# A helical minibinder against a DUF1993 domain-containing protein

The starting design was a 68-residue minibinder that lay against its target, a DUF1993 domain-containing protein from Pseudomonadota, mainly through helices 1 and 3. All structures and binding effects here were computed, not measured, and may be mistaken.

Target sequence: MSTTVTYYQLAVTGNLRVLDNLAHLLDKATAHATANKIEERALLDARLFPDMFPLVRQIRMVCDMSRNHAAWLTGKEAPQFGDTETSFADFKTRIANSIAYLQTFQDSDFAASAEREVRLPWSPDKAYRGEVFLLQHSIPNLYFHLTTAYNILRHNGVPVGKADFLGAIG

Starting binder sequence: MAFTDEQILVGQIAAFRRFRDEHPEDFGPELQAALDEMEEAYRNGTRLDKEVIDLAEDVFERYELSLV

This is the structural model for those sequences.
Amino acid sequence: MSTTVTYYQLAVTGNLRVLDNLAHLLDKATAHATANKIEERALLDARLFPDMFPLVRQIRMVCDMSRNHAAWLTGKEAPQFGDTETSFADFKTRIANSIAYLQTFQDSDFAASAEREVRLPWSPDKAYRGEVFLLQHSIPNLYFHLTTAYNILRHNGVPVGKADFLGAIG
Amino acid sequence: MAFTDEQILVGQIAAFRRFRDEHPEDFGPELQAALDEMEEAYRNGTRLDKEVIDLAEDVFERYELSLV
Repeated sequence: MSTTVTYYQLAVTGNLRVLDNLAHLLDKATAHATANKIEERALLDARLFPDMFPLVRQIRMVCDMSRNHAAWLTGKEAPQFGDTETSFADFKTRIANSIAYLQTFQDSDFAASAEREVRLPWSPDKAYRGEVFLLQHSIPNLYFHLTTAYNILRHNGVPVGKADFLGAIG
Repeated sequence: MAFTDEQILVGQIAAFRRFRDEHPEDFGPELQAALDEMEEAYRNGTRLDKEVIDLAEDVFERYELSLV
């Protein structure tokens, strides 16, 4: 009986879970903004410090990295979306489209992922084994931005907590 | 408290410079052009607005290495 964790579980199932949890955080942000008559733009433009990305870019990066990283681990190209969102509802669409793309993968797509050479588009002189890319870049980077999005919302009074961030277990 | 466009511009300039210093091999022409544009805007005082900041952040967002 195998007890191994698979690349599909880490790169697809894990990223789908991140996107579901992000959508939940945005639902709470929407409800909070409506209840308190806060302009969503004020939340989307909020940042923790001047040299950090605002919420609008944090959300976009979570969505785009979730798609791109699964594609790169399997030798594919992910669809690229325009950067046009002005509301939480617009981002719910980006999340839904990102989920739909991730749902096109199957376990067999990742059969060669551990040893696949992953080259980052902005640094083509560097290549990483897929295992190194996934564990040292993809997963921590995705969570860095999800956590930052969570912290911007929480810092601005949106009533989210760790349970909202983690989602249901099991 | 909301940050002014000038505060954000100064912050972004500092972050771009720090990234260049720490990761010069990843600081290509697009990032240098964005930094130059922000520094010119700050030096001249004539374009302290979101447009310059947005252009710089668009370039850096593609790098997935976020300034901070």

The binder's F3, I8, Q12 and R18 met the target loop spanning R47 to D51. On helix 3, binder E57, D58 and E61 faced target R57 and its neighbours, while E64, just past the helix, reached target H69 and H137. Binder E25 and D26 paired with target K126. Each round mutated the best design so far and was compared with it.

## Helix 3 and the binder's loops

In round 1, D58W and E64Y together gave a lower predicted affinity. D58 had formed a salt bridge with target R57, whereas tryptophan found no stable partner. E64 had rested against target M65, H69 and W122 and hydrogen-bonded to H69, H137 and N141; tyrosine only grazed target F144 and H145. Either bulky replacement could have been responsible, and neither was kept.

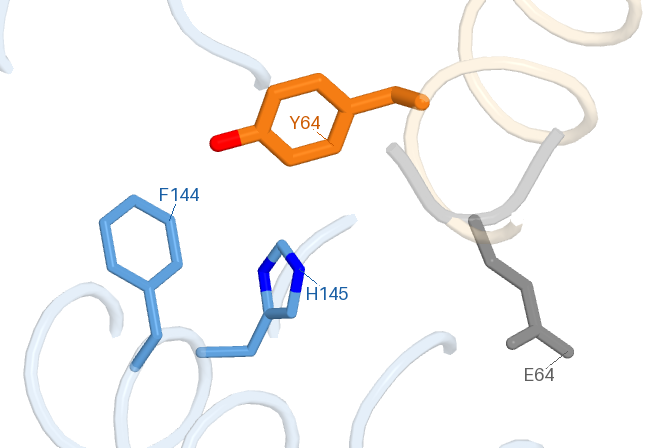
E64Y near target F144 and H145, with the old binder laid onto the new pose, the old side chain gray, the new one orange and target residues blue. In every panel, a dashed line is a polar contact in that particular model; the text goes by what most predictions agree on, which may be fewer bonds.

Predicted binding strength for round 2's F3W and E25F variant seemed level with the starting design. Tryptophan retained contact with target R47, F49 and P50, lost L48 and added a hydrogen bond to the R47 backbone. Phenylalanine gave up E25's salt bridge to target K126. The mutations may have been harmless or offset each other, and both were dropped.

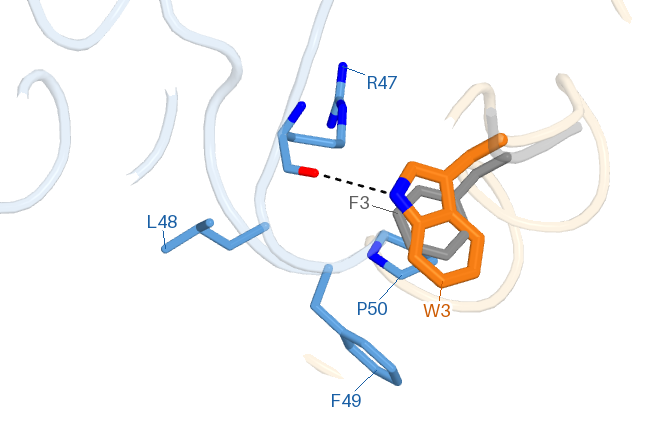
F3W beside target R47, L48, F49 and P50.

Round 3 examined Q7P and E57A. Modelled binding was greatly diminished, and the binder could not be placed reliably. Q7 had only brushed target P50, but E57 had bridged target R47 and R57 and leaned on F53. Alanine cannot form those salt bridges, and proline can disrupt a helix, so either was a plausible cause. The pair was discarded.

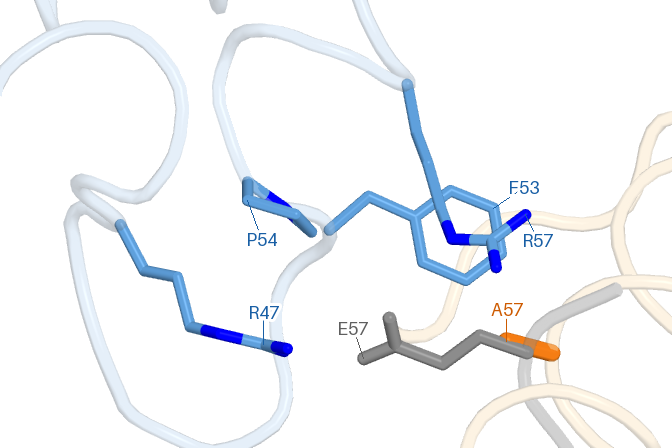
E57A with target R47, F53, P54 and R57.

## Helix 1 and the charged positions of helix 3

The Q12K and K50R changes in round 4 were neutral for predicted binding and were not kept. Position 12 traded a hydrogen bond to the target's P50 backbone for one to the D51 backbone, but brought a positive charge near target R47. Arginine at binder position 50 lost the lysine's salt bridge to target D45.

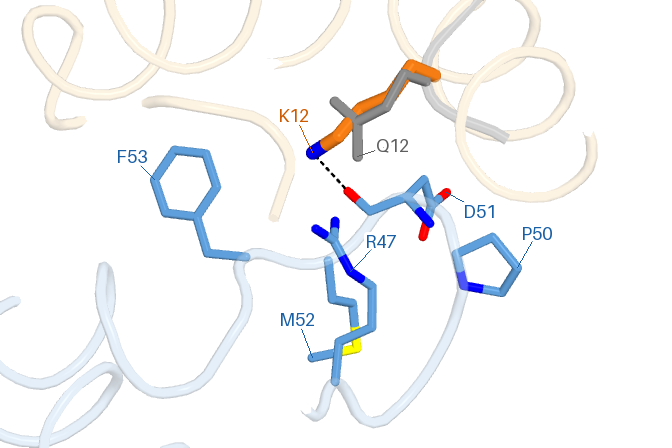
Q12K with target R47, P50, D51, M52 and F53.

Introduced alone in round 5, D58S conserved the predicted affinity. Serine lost the salt bridge and made only slight contact with target R57, but it also removed a negative charge near target D83. Attraction and repulsion may have roughly cancelled here. D58 stayed.

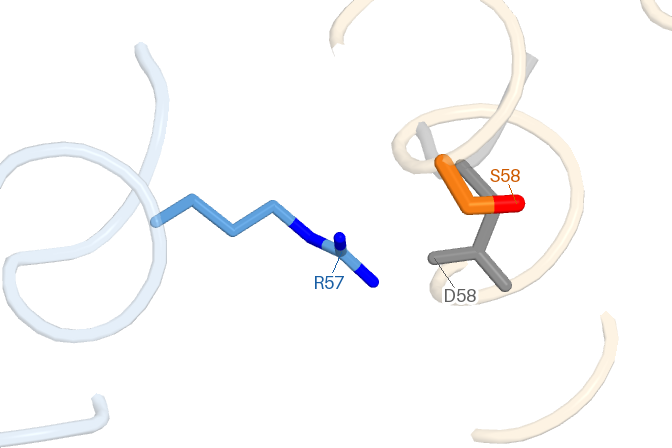
D58S beside target R57.

Predicted binding strength for round 6's D49Y variant seemed higher than for the starting design. Neither aspartate nor tyrosine at this helix 3 position touched the target consistently, so the contacts did not explain the gain. D49Y was carried forward.

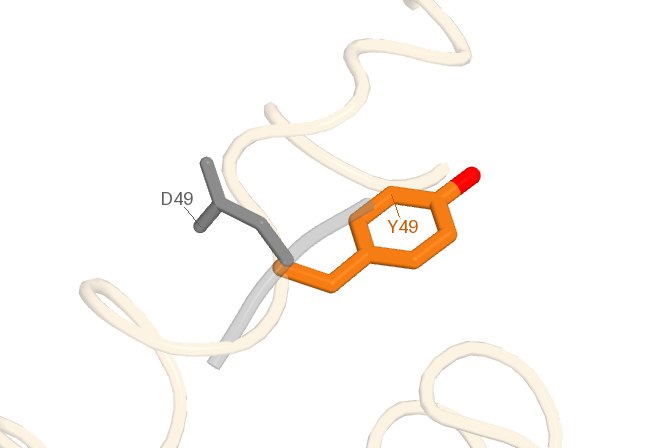
D49Y, with no target residue close enough to be drawn.

Round 7 examined F3Y and Q12E, which left computed binding essentially unaffected. Tyrosine, like tryptophan earlier, covered target R47, F49 and P50 but not L48. Glutamate replaced Q12's backbone hydrogen bond with a salt bridge to target R47 and lay against D51. Position 12 thus appeared to tolerate either charge, though neither had been tested alone. Both mutations were set aside.

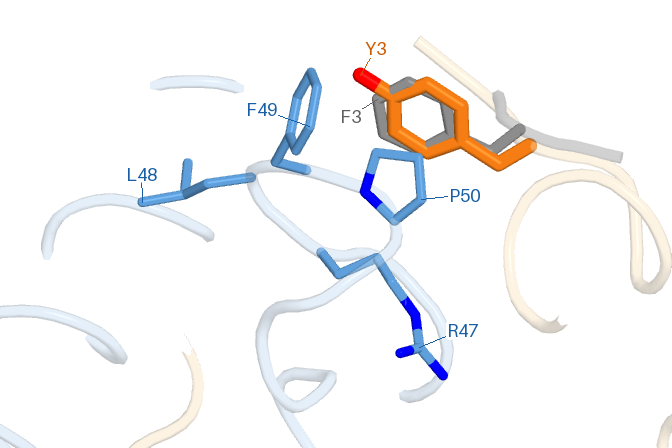
F3Y beside target R47, L48, F49 and P50.

## The end of helix 3 and the target's R47–D51 loop

The E64K change in round 8 hurt predicted binding and was rejected. Lysine formed a salt bridge with target D64 and touched M61, but gave up glutamate's hydrogen bonds and its contacts with target M65, H69, W72 and W122. The new ion pair apparently did not make up for placing a positive side chain in this partly nonpolar site.

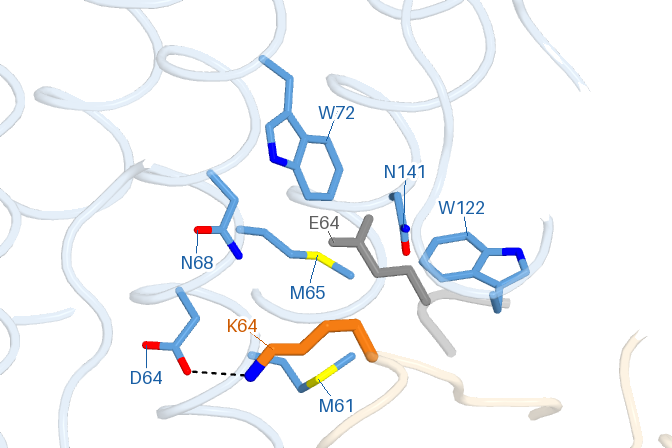
E64K among target M61, D64, M65, N68, W72 and W122.

Introduced in round 9, G11A left the predicted affinity about the same. The added methyl group settled against target P50 and D51, which glycine had hardly reached. Meanwhile binder F3 lost target L48 and Q12 lost its hydrogen bond, perhaps cancelling any benefit. Glycine was retained.

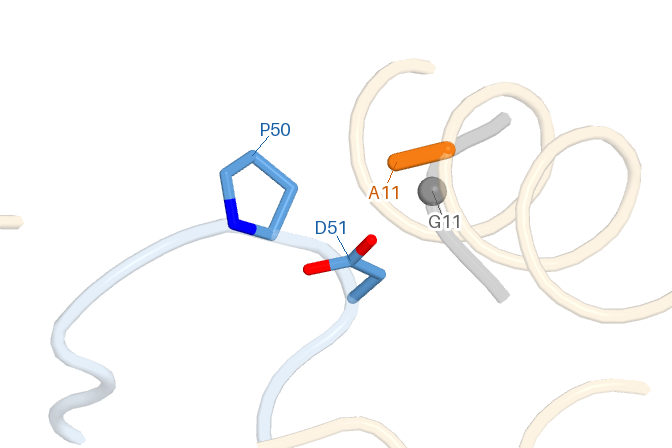
G11A beside target P50 and D51.

Predicted binding strength for round 10's D58E and E64R variant seemed far lower than for the best design so far. The longer acid at position 58 lost the salt bridge to target R57. Arginine paired with target D64 and touched W122, but lost E64's hydrogen bonds. The resemblance to E64K suggested that positive charge suited this site poorly, although D58E could have contributed. Neither was kept.

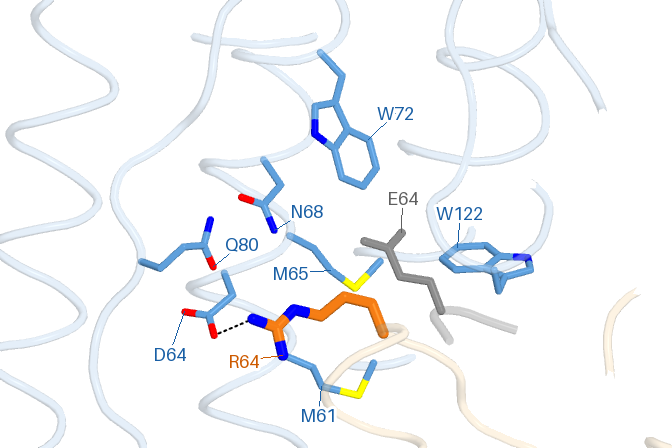
E64R among target M61, D64, M65, N68, W72 and W122.

## Around target R47 and F53

Round 11 examined E57R alone. Predicted binding was sharply diminished, and the mutation was discarded. Glutamate's salt bridges to target R47 and R57 disappeared along with its contact with F53, and the new arginine sat near the like-charged target R47. Turning attraction into repulsion was the likely cause.

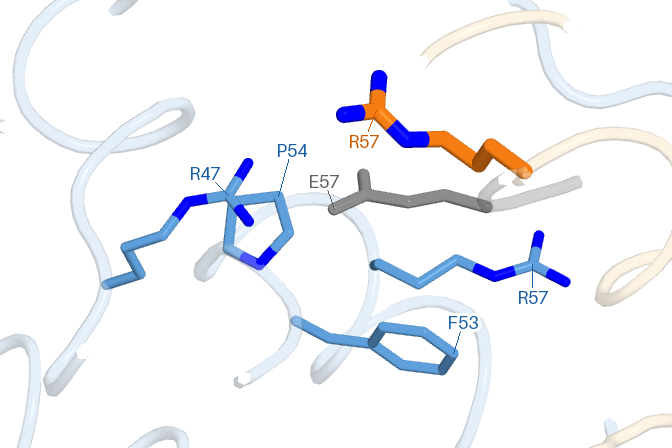
E57R with target R47, F53, P54 and R57.

The G11H and Q12L changes in round 12 helped predicted binding. Histidine lay against target F49 and P50, where glycine had offered almost no surface. Leucine exchanged Q12's hydrogen bond for contact with target D51, and binder I8 and A15 gained contacts with target P50 and D51, respectively. Fuller coverage of this loop may have explained the gain, which could not be assigned to either mutation alone. Both were carried forward.

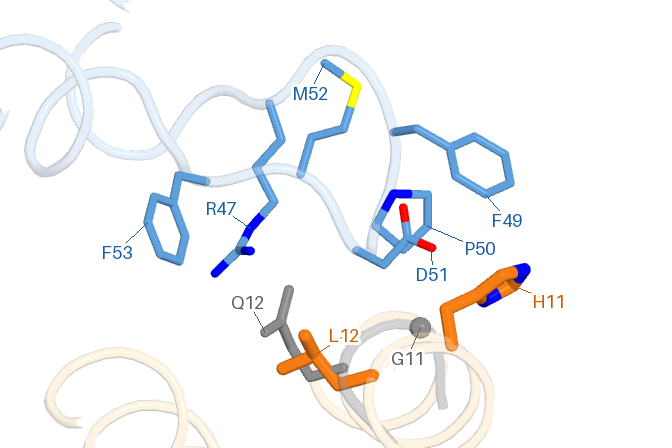
G11H and Q12L with target R47, F49, P50, D51, M52 and F53.

Introduced together in round 13, I8W and E64N severely compromised the predicted affinity, leaving no trustworthy model of the complex. I8 had fitted against target R47 and P50, where tryptophan may have been too large. Asparagine, being shorter than glutamate, may have fallen short of the site around target M65 and H69. The two effects could not be separated, and both mutations were dropped.

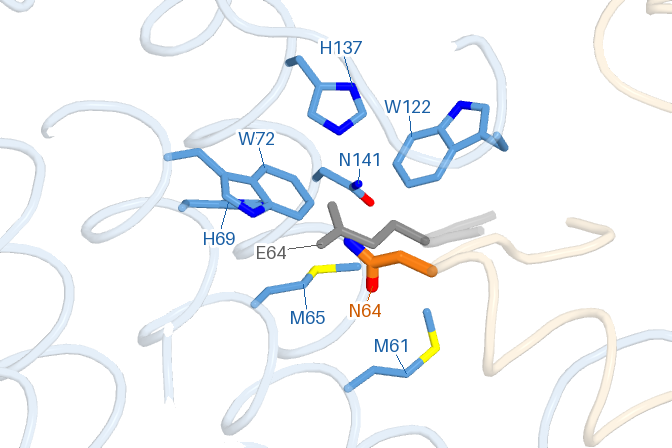
E64N with target M61, M65, H69, W72, W122 and H137.

## Helix 3 and its neighbours

Predicted binding strength for round 14's F60L and E64Q variant seemed higher than for the best design so far. Leucine preserved the nonpolar contact with target F53. Glutamine retained only the contact with target M65, so E64's hydrogen bonds were evidently dispensable in this combination. The contacts did not account for the improvement, though removing a negative charge near target D64 might have helped. Both mutations were kept.

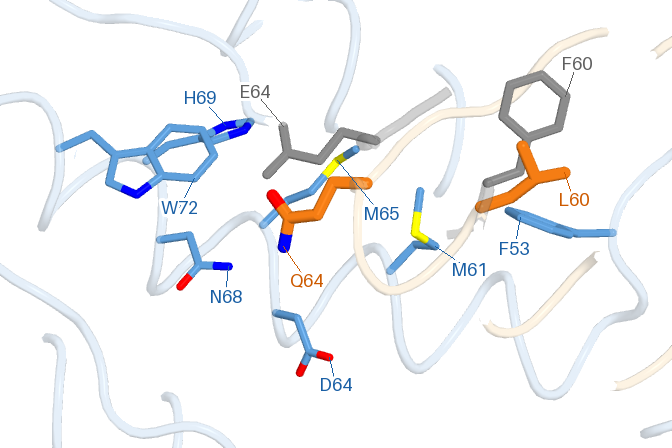
F60L and E64Q with target F53, M61, D64, M65, N68 and H69.

Round 15 examined R62K, and computed binding was unaffected. Both side chains carried a positive charge and neither held a lasting contact with the target, which fitted the outcome. R62 stayed.

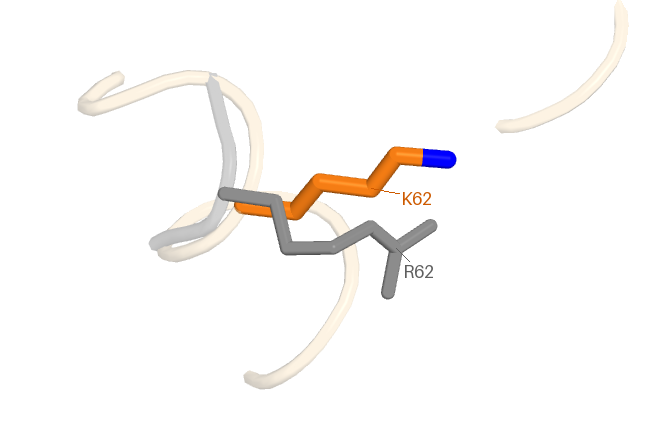
R62K, with no target residue near enough to be drawn.

The A15Y and E57V changes in round 16 badly hurt predicted binding and were rejected. Tyrosine, like alanine, only skimmed target D51. Valine still touched target F53 and R57 but could not form glutamate's salt bridges. A15Y was not tested alone, but every variant lacking E57 had fared much worse, suggesting that nonpolar contact could not replace its charge.

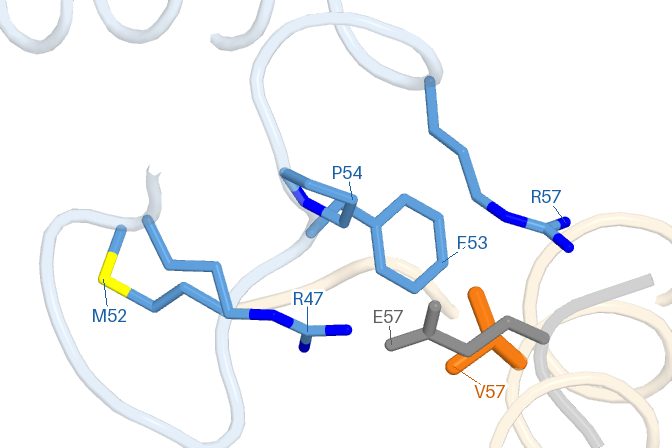
E57V with target R47, M52, F53, P54 and R57.

## Contacts from target R47 to K126

Introduced in round 17, I8V conserved the predicted affinity. Valine met target R47 and P50 just as isoleucine had, so a slightly smaller branched side chain appeared sufficient. I8 was retained.

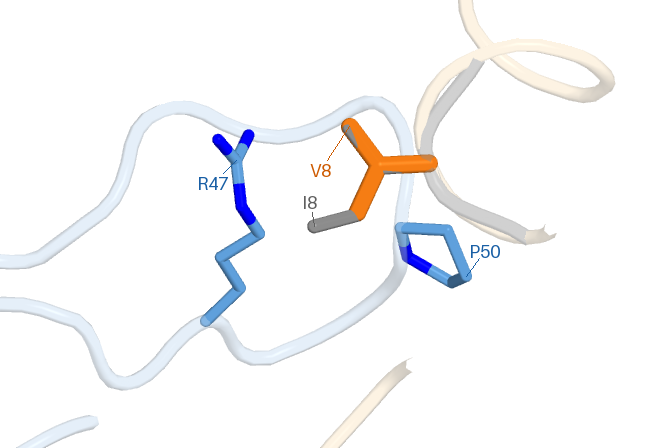
I8V beside target R47 and P50.

Predicted binding strength for round 18's L12Q and E61I variant seemed lower than for the best design so far. The restored glutamine lay against target D51, which leucine by then scarcely reached. Isoleucine gained contact with target F53 and M61 and relieved repulsion from D64 and D83, but lost E61's salt bridges to target R57 and R60. Those bridges may have mattered more, although the reversion could have shared the cost. Neither was kept.

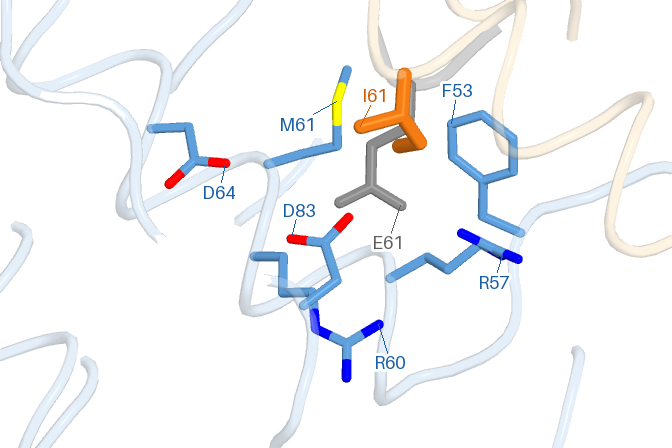
E61I with target F53, R57, R60, M61, D64 and D83.

Round 19 examined E25R and D26E, which left predicted binding about the same. Arginine lost E25's salt bridge to target K126. Glutamate at position 26 preserved the aspartate's links to target W122, S123 and K126, so an acid there may have been enough. The pair was not adopted.

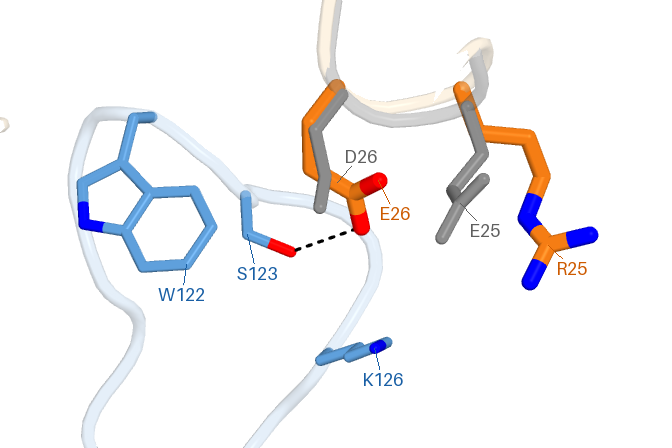
E25R and D26E near target W122, S123 and K126.

## The best design and what the target favors

The best design came from round 14 and carried G11H, Q12L, D49Y, F60L and E64Q. It was predicted to bind far better than the starting design, with a confidently modelled interface.

Final binder sequence: MAFTDEQILVHLIAAFRRFRDEHPEDFGPELQAALDEMEEAYRNGTRLYKEVIDLAEDVLERYQLSLV

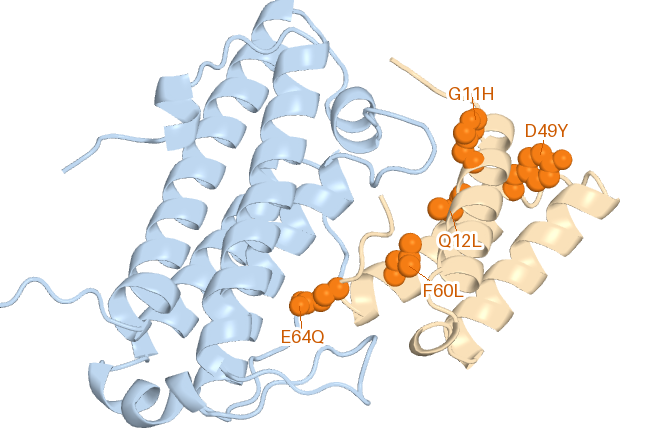
The final complex, with the target pale blue, the binder pale orange and side chains that differ from the start as orange spheres.

Above all, the predictions favored glutamate at binder position 57, between target R47 and R57. They supported, less firmly, another at position 61, facing target R57 and R60. The acid at position 58 could give way to serine, and the one at position 25 seemed dispensable while position 26 still paired with target K126.

Along the target's R47–D51 loop, they favored an aromatic residue at binder position 3, isoleucine or valine at 8, and histidine at 11 together with leucine at 12. Leucine at 60, against target F53, was favored together with glutamine at 64, against target M65. Tyrosine at 49 helped without any evident contact.

The predictions argued against replacing E57 or putting a positive charge at binder position 64. Proline at 7, tryptophan at 8 or 58, and tyrosine or asparagine at 64 also called for caution, although each appeared only alongside another mutation.